Shaping a minibinder for hypoxanthine phosphoribosyltransferase

An exposed hydrophobic patch ringed by polar and charged groups poses a double problem: a binder must shield the greasy center from water while accommodating the rim. The site considered here, on a Bacteroidota hypoxanthine phosphoribosyltransferase, is such a surface.

Target sequence: MILEDKHFIKYISNEQIQSAILKLGTEISDMYAAKNPLCIVVLQGAFMFAADLVKHFQYPVEIVFIKIKSYTGTQSGEIIHNENLPDVTNRNVIIIEDIIDTGNTLQYLMKNIKQQSPASVFTIALLQKQIEKPISADRVCFKIADTFVVGYGLDYNEIGRNLKDIWQLAE

Starting 74-residue binder: GAAANAADDEADDELLIRAKQLVISFYQYNPDDEEARKQYIKVLRSLIKIFEDSEDPEVKFFVEYLRRKLEELQ

Predicted structure:
């Protein structure tokens, strides 16, 4: 498949994605039964993953979407996103991401959430890239090569998010 | 479509987030109920109309996702 001038090949099928989400969602639903978890979904690419995952909870859960701005700033390159974070005091928090590359975004989010004294913090990612010294989620659906991917919420230059499968850059 | 400026972008972002929350809430309440299914179809069509003229790639992605879900329910 060609997106702009790049060639992509199918990497993870939607059937594989849905199978992994069923297993994960069932596990997480059992773990958090009667604990009233708060799901924090990190935009932009995690929407499809979150939507499919929450179908497997056996009870209603509170779901909040957040956006995390880049680390570029005028003072030290740090940007605090407290205005976008819900109140997590004494909550059992589940963070949902689409893909973890370096894990810097996840680490930053966890630091800010932990400052609000949650009851617990659990992290989920659809994809984890195998890179040197990664920061990992507590659960990962697929550990993948350090390759560029598109589809199932992940984009290449704002295109390809709506693809049902995950595709990798072939070169 | 809506003009892209700083104030409009922030307001559009909040509306889009609330629309995503609304869509996900239907997955947690009675997905097999025929009356709930009809209500969900109405909501999907309404959200598509609200957002279909946007030039924002994030909004275009959401509209296409909604159209696909509407197709699955028919």
């Amino acid at each position: 498949m060609i997106l702009e001038d790049k060639h992509f090949i199918k990497y993870i099928s939607n059937e594989q994605i849905q199978s992994a989400i069923l297993k994960l969602g069932t596990e997480i639903s059992d773990m958090y039964a009667a604990k009233n978890p708060l799901c924090i979904v990190v935009l932009q690419g995690a929407f499809m993953f979150a939507a499919d995952l929450v179908k497997h909870f056996q009870y209603p859960v509170e779901i909040v979407f957040i956006k995390i701005k880049s680390y570029t700033g005028t003072q030290s390159g740090e940007i605090i996103h407290n205005e976008n974070l819900p109140d997590v005091t004494n909550r059992n928090v589940i963070i949902i991401e689409d893909i973890i590359d370096t894990g810097n975004t996840l680490q930053y989010l966890m630091k800010n959430i932990k400052q609000q004294s949650p009851a617990s913090v659990f992290t989920i990612a659809l994809l984890q890239k195998q890179i040197e010294k990664p920061i990992s989620a507590d659960r990962v659906c697929f550990k993948i090569a350090d390759t560029f991917v598109v589809g199932y919420g992940l984009d290449y230059n704002e295109i390809g998010r709506n693809l049902k499968d995950i595709w990798q850059l072939a070169e | 479509g809506a003009a892209a400026n700083a104030a409009d972008d922030e307001a559009d972002d909040e509306l889009l987030i609330r629309a995503k929350q609304l869509v996900i809430s239907f997955y947690q309440y009675n997905p097999d109920d025929e009356e709930a299914r009809k209500q969900y179809i109405k909501v999907l069509r309404s959200l598509i109309k609200i957002f279909e003229d946007s030039e924002d790639p994030e909004v275009k992605f959401f509209v296409e996702y909604l159209r696909r879900k509407l197709e699955e329910l028919q």

Structures and outcomes alike are computed, not measured, with each effect resting on how a prediction model rates the interface. Every mutant is made from and compared with the reference, the best design so far. Initially this is the starting binder, which meets the target through helices 1 and 3.

The first mutant is Glu58→Leu + Phe62→Tyr + Tyr65→Trp, on helix 3. Glu58 bonds to target Gln44 and Lys67, both rings touch target Phe47, and Tyr65 also reaches target Met48. Predicted affinity is lower. No reliable pose emerges, though leucine's inability to make polar bonds may contribute.

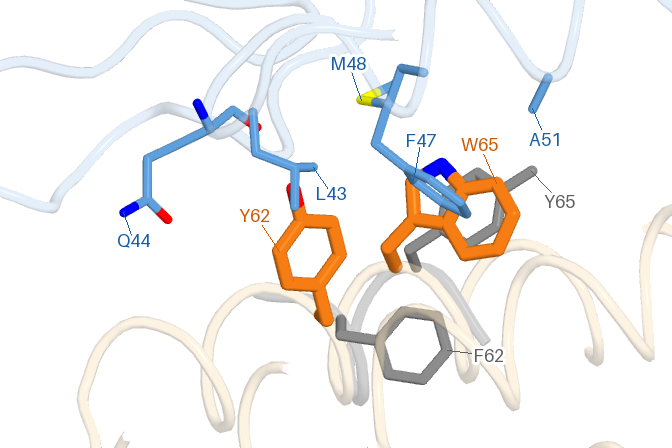
Tyr65→Trp and Phe62→Tyr overlaid near target Phe47 and Met48, with old side chains gray, new ones orange and target residues blue. The close-ups each come from a single predicted structure, whose polar contacts are dashed; the discussion ignores those that don't recur across predictions.

Tyr27→Gln + Tyr65→Arg replaces rings lying against target Ala51 and Lys55, and target Phe47 and Met48, respectively. The predicted effect is negative. Placement is uncertain, but polar side chains plausibly cover this surface less well.

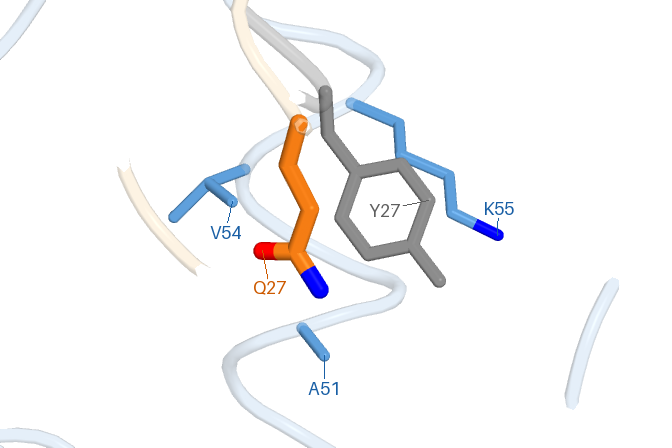
Tyr27→Gln overlaid near target Ala51, Val54 and Lys55.

In Lys20→Val + Pro57→Val + Phe62→Trp, the original lysine lies on target Phe47 and Phe65, the proline on target Glu158, and the phenylalanine on target Phe47. The mutant is a poorer predicted binder. Without a dependable complex, the cause stays open.

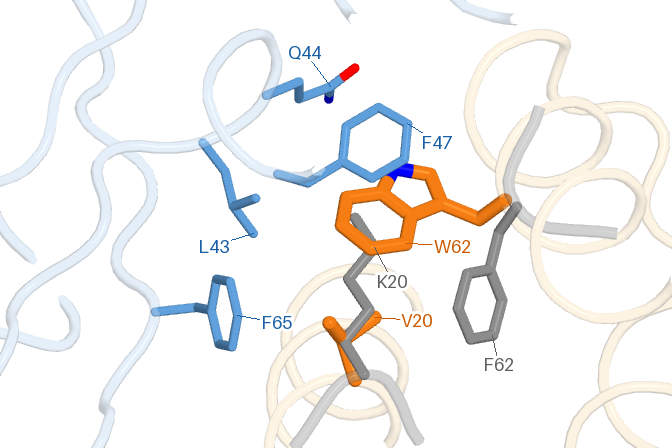
Lys20→Val and Phe62→Trp near target Phe47 and Phe65.

Ile24→Thr + Phe61→Tyr alters two central residues. Ile24 nestles among target Ala50, Ala51, Val54, Ile63 and Phe65, while Phe61 meets target Met48, Arg161 and Asn162. The pair is predicted to weaken binding. The new contacts are unresolved, but burying a hydroxyl in a nonpolar pocket is probably costly.

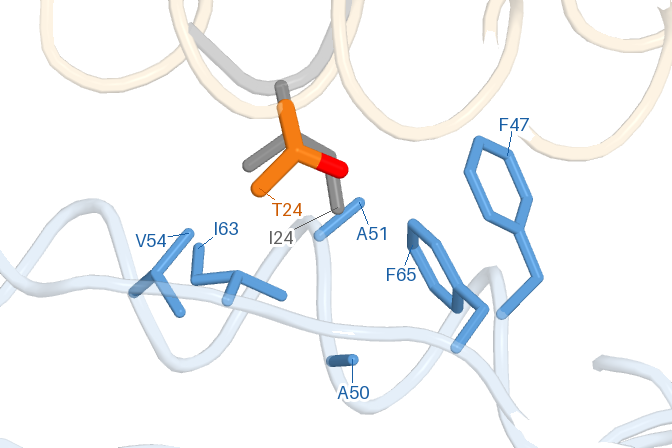
Ile24→Thr overlaid among target Ala50, Ala51, Ile63 and Phe65.

Next comes Tyr29→His + Glu64→Gln + Arg68→His. Tyr29 has no lasting partner, whereas the other two hydrogen-bond to target Asn162, the arginine through that residue's backbone. Predicted affinity falls, and no trustworthy structure explains why.

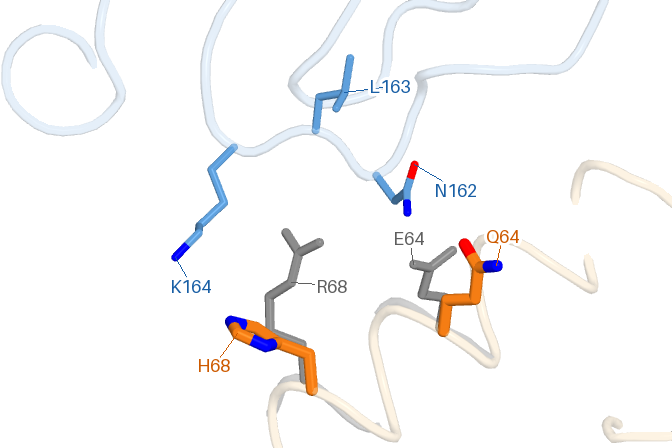
Arg68→His and Glu64→Gln overlaid near target Asn162 and Lys164.

Lys20→Glu + Phe61→Val reverses a charge beside target Phe47 and Phe65 and removes the ring on target Met48. The predicted effect is negative. The pose is unclear, though both shorter side chains presumably bury less nonpolar surface.

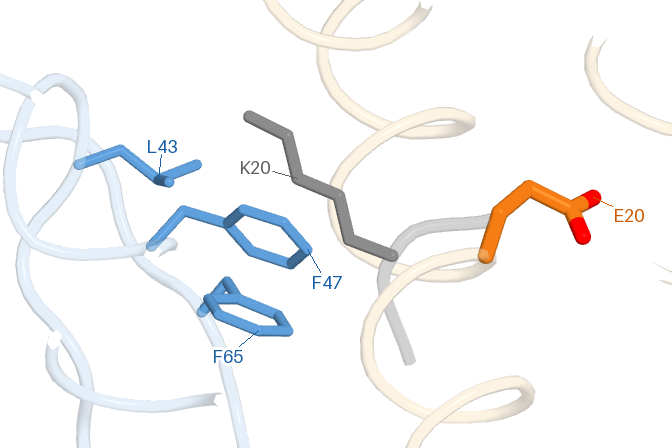
Lys20→Glu overlaid near target Leu43, Phe47 and Phe65.

Phe61→Tyr + Glu64→Trp enlarges two residues touching target Asn162. This gives a poorer predicted binder with no settled placement. Both mutants containing Tyr61 lose ground, suggesting an unwelcome hydroxyl, but neither isolates it.

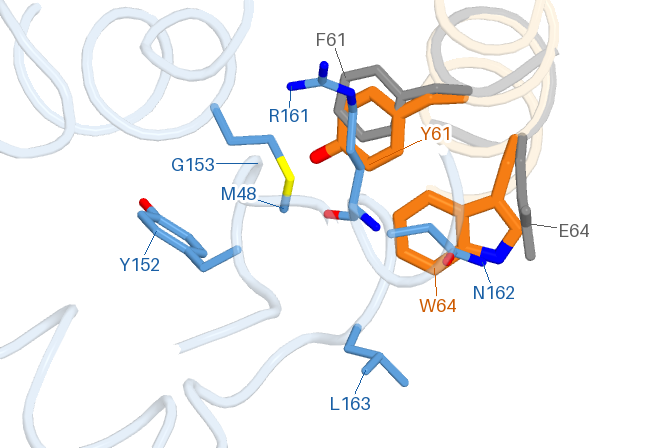
Phe61→Tyr and Glu64→Trp overlaid near target Met48, Arg161 and Asn162.

Lys20→Met + Ile24→Leu changes neighboring turns of helix 1, where the lysine rests on target Phe47 and Phe65 and the isoleucine occupies the adjoining pocket. Predicted affinity is higher, and this mutant becomes the reference. Met20 adds target Leu43, Leu24 trades target Val54 for Phe47, and binder Phe61 now reaches Phe47 too. Together the swaps appear to seal the hydrophobic center while removing a charge from it.

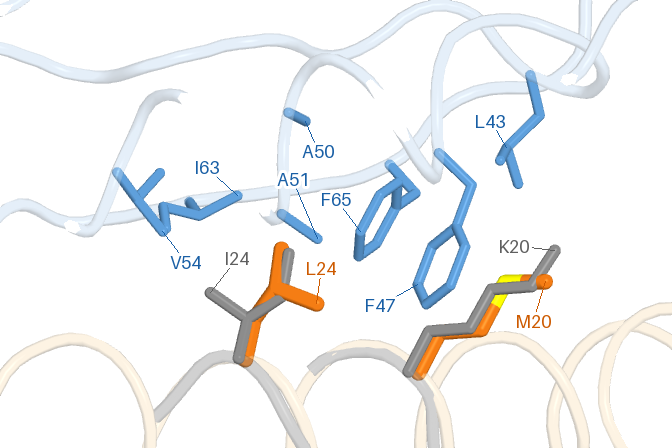
Ile24→Leu and Lys20→Met against target Leu43, Phe47, Ile63 and Phe65.

Leu24→Pro + Gln28→Arg + Lys69→Glu replaces the pocket leucine, a glutamine bonded to the backbone of target Val61, and a lysine near target Lys55. Predicted affinity is far lower, and the binder cannot be reliably placed. Proline, which disrupts helical hydrogen bonding, is the likeliest culprit.

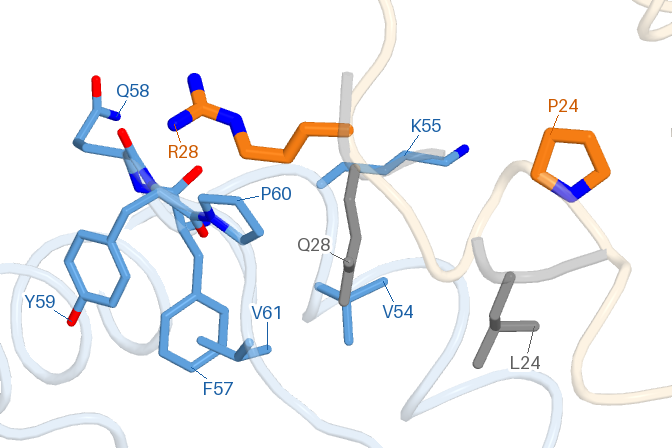
Leu24→Pro and Gln28→Arg overlaid near target Val54, Pro60 and Val61.

In Pro57→Asn + Arg68→Tyr, the outgoing proline touches target Glu158, and the arginine bonds to target Asn162 while lying against like-charged Lys164. The swaps are predicted to weaken binding. Asn57 keeps its neighbor, and Tyr68 touches only Lys164. A hydrogen bond and a repulsion vanish together, so the contacts give no clear explanation.

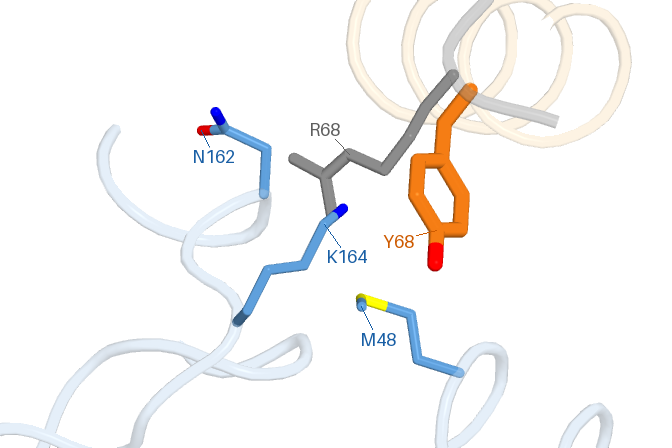
Arg68→Tyr near target Met48, Asn162 and Lys164.

Ile17→Asp + Arg68→Thr changes the same arginine and a helix 1 residue resting on target Leu43. The predicted effect is strongly negative. No credible pose results, perhaps because a carboxylate is expensive to dehydrate against leucine.

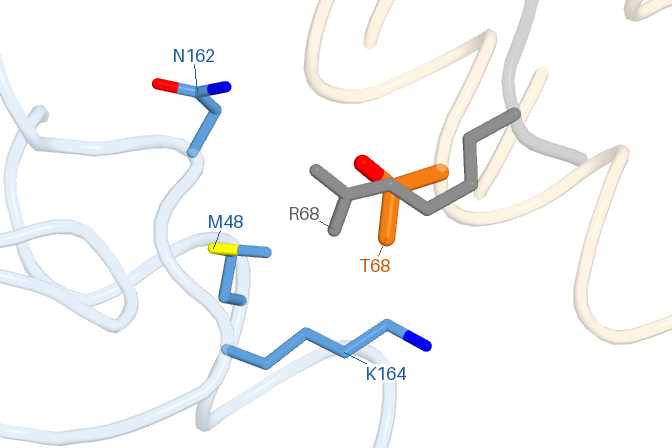
Arg68→Thr near target Met48, Asn162 and Lys164.

The next mutant is Gln21→Thr + Tyr27→Leu + Glu34→Pro. Gln21 bonds to the backbone of target Ile63 and touches Phe65, Tyr27 covers target Ala51 and Lys55, and Glu34, on helix 2, has no regular target partner. This better predicted binder becomes the reference. Thr21 only grazes the glutamine's partners, Leu27 keeps the tyrosine's, and Pro34 gains none. Leucine may fit more comfortably, but the contacts do not explain the gain.

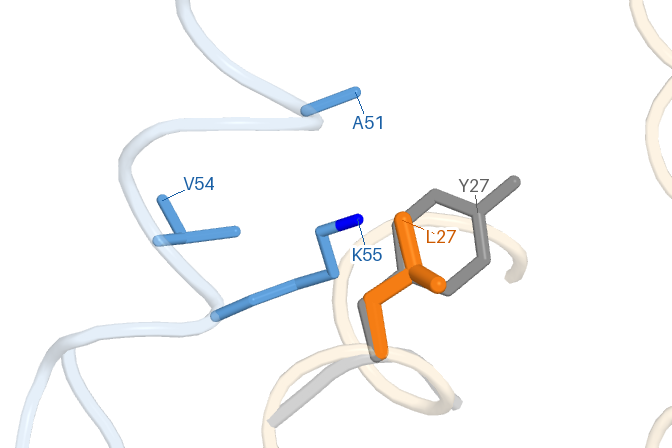
Tyr27→Leu near target Ala51, Val54 and Lys55.

Leu27→Phe + Glu64→Asp returns a ring to target Ala51 and Lys55 and shortens the acid on target Asn162. Predicted affinity is lower. Phe27 has the same neighbors, while Asp64 keeps the hydrogen bond but loses its packing. Either ring bulk or shorter reach could be responsible.

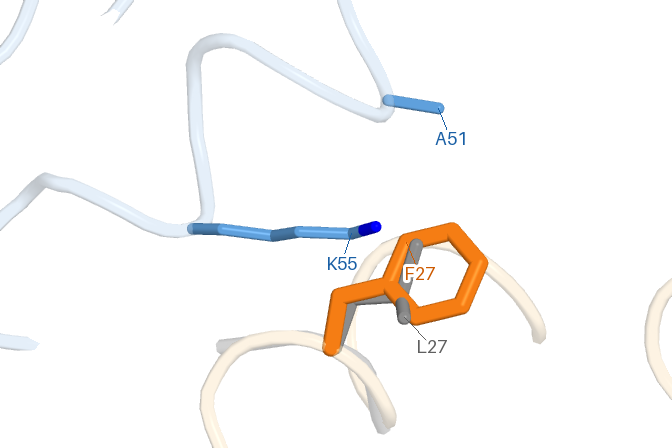
Leu27→Phe against target Ala51 and Lys55.

Asp12→Val + Arg68→Asp replaces an acid outside the interface and the arginine beside target Asn162 and Lys164. The predicted effect is positive, and both swaps are carried forward. Neither new residue holds a persistent contact, and the hydrogen bonds from binder positions 64 and 68 to Asn162 disappear. A more favorable charge near Lys164 may compensate.

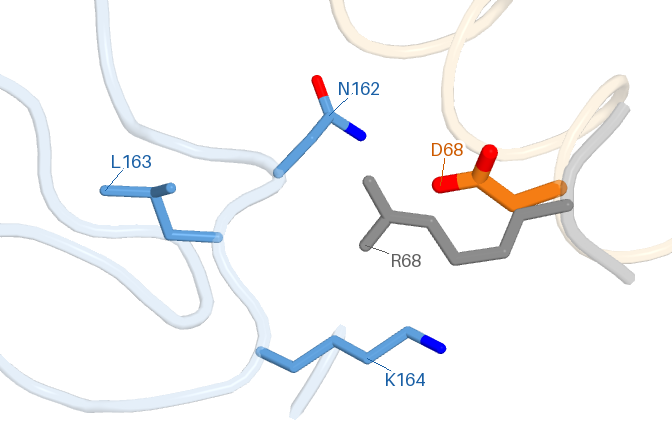
Arg68→Asp near target Asn162, Leu163 and Lys164.

Tyr29→Phe + Glu58→Lys alters an unengaged ring and the acid bonded to target Gln44 and Lys67. Binding is predicted to weaken. Phe29 meets target Pro60, but Lys58 loses the hydrogen bond and faces Lys67 with a like charge, which probably dominates.

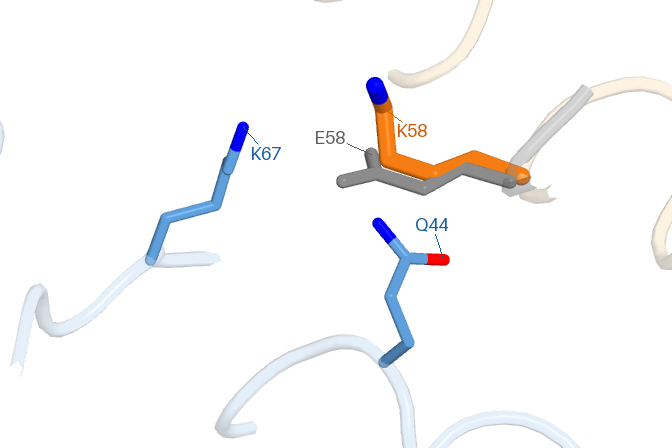
Glu58→Lys near target Gln44 and Lys67.

Met20→Val + Thr21→Leu + Leu27→Val remodels the helix 1 face covering target Leu43, Phe47, Phe65, Ala51 and Lys55. It is a far poorer predicted binder, with no well-defined pose. Valine's short reach and modest helix propensity may both count against it.

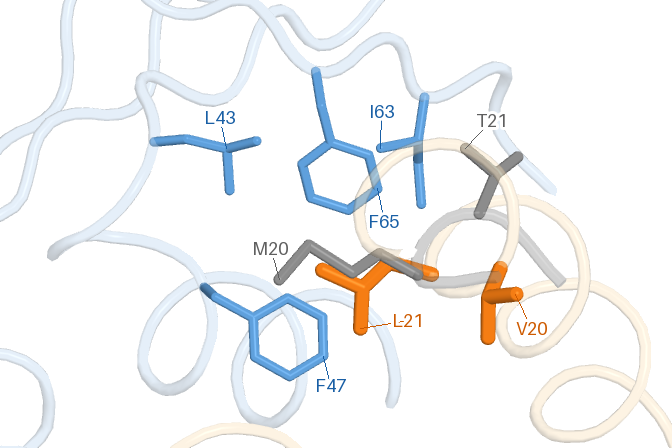
Met20→Val and Thr21→Leu overlaid near target Leu43, Phe47 and Phe65.

In Pro57→Ala + Glu58→Asp + Tyr65→Trp, the old residues contact target Glu158, target Gln44 and Lys67, and target Phe47 and Met48, respectively. The combination is predicted to strengthen binding and is kept. Those contacts all survive, and Trp65 additionally reaches target Ala51, plausibly extending the hydrophobic cover. Trp65 also appears in the first mutant, which shows why one combination cannot settle a swap's value.

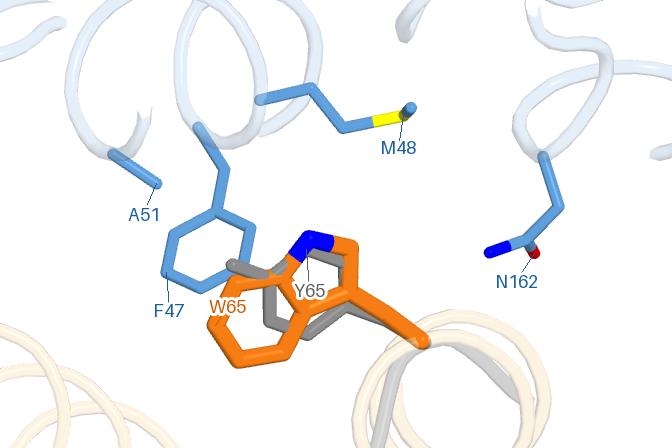
Tyr65→Trp against target Phe47, Met48 and Ala51.

This last mutant is the best overall, with a confidently modelled interface and far higher predicted affinity than the start.

Final sequence: GAAANAADDEAVDELLIRAMTLVLSFLQYNPDDPEARKQYIKVLRSLIKIFEDSEDADVKFFVEWLRDKLEELQ

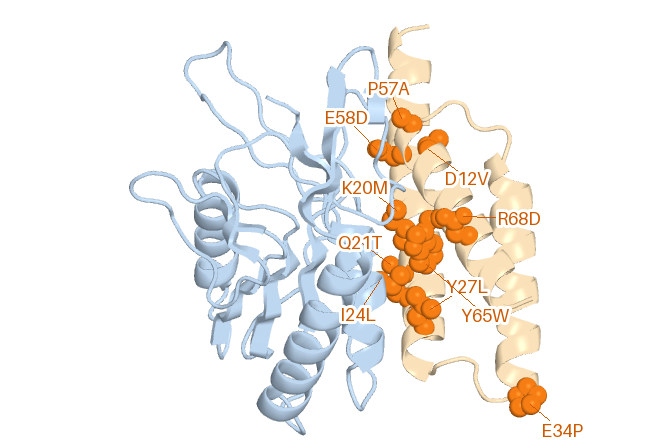
The final complex, with the target pale blue, the binder pale orange and side chains that differ from the start as orange spheres.

The predictions favor continuous hydrophobic cover over target Leu43, Phe47, Met48, Ala51 and Phe65, although no swap is tested alone. Binder helix 1 supplies aliphatic side chains through Ile17, Met20, Leu24 and Leu27, and helix 3 supplies aromatic ones through Phe61, Phe62 and Trp65. At the rim, the favored design places acids at 13 and 58 against target Lys67, and Gln28 against the backbone of target Val61. Its Asp68 forms a salt bridge with target Lys164 in the final model. The predictions disfavor combinations that put polar or charged groups in the center, valine at 20, proline within helix 1, or a nonacidic residue at 58.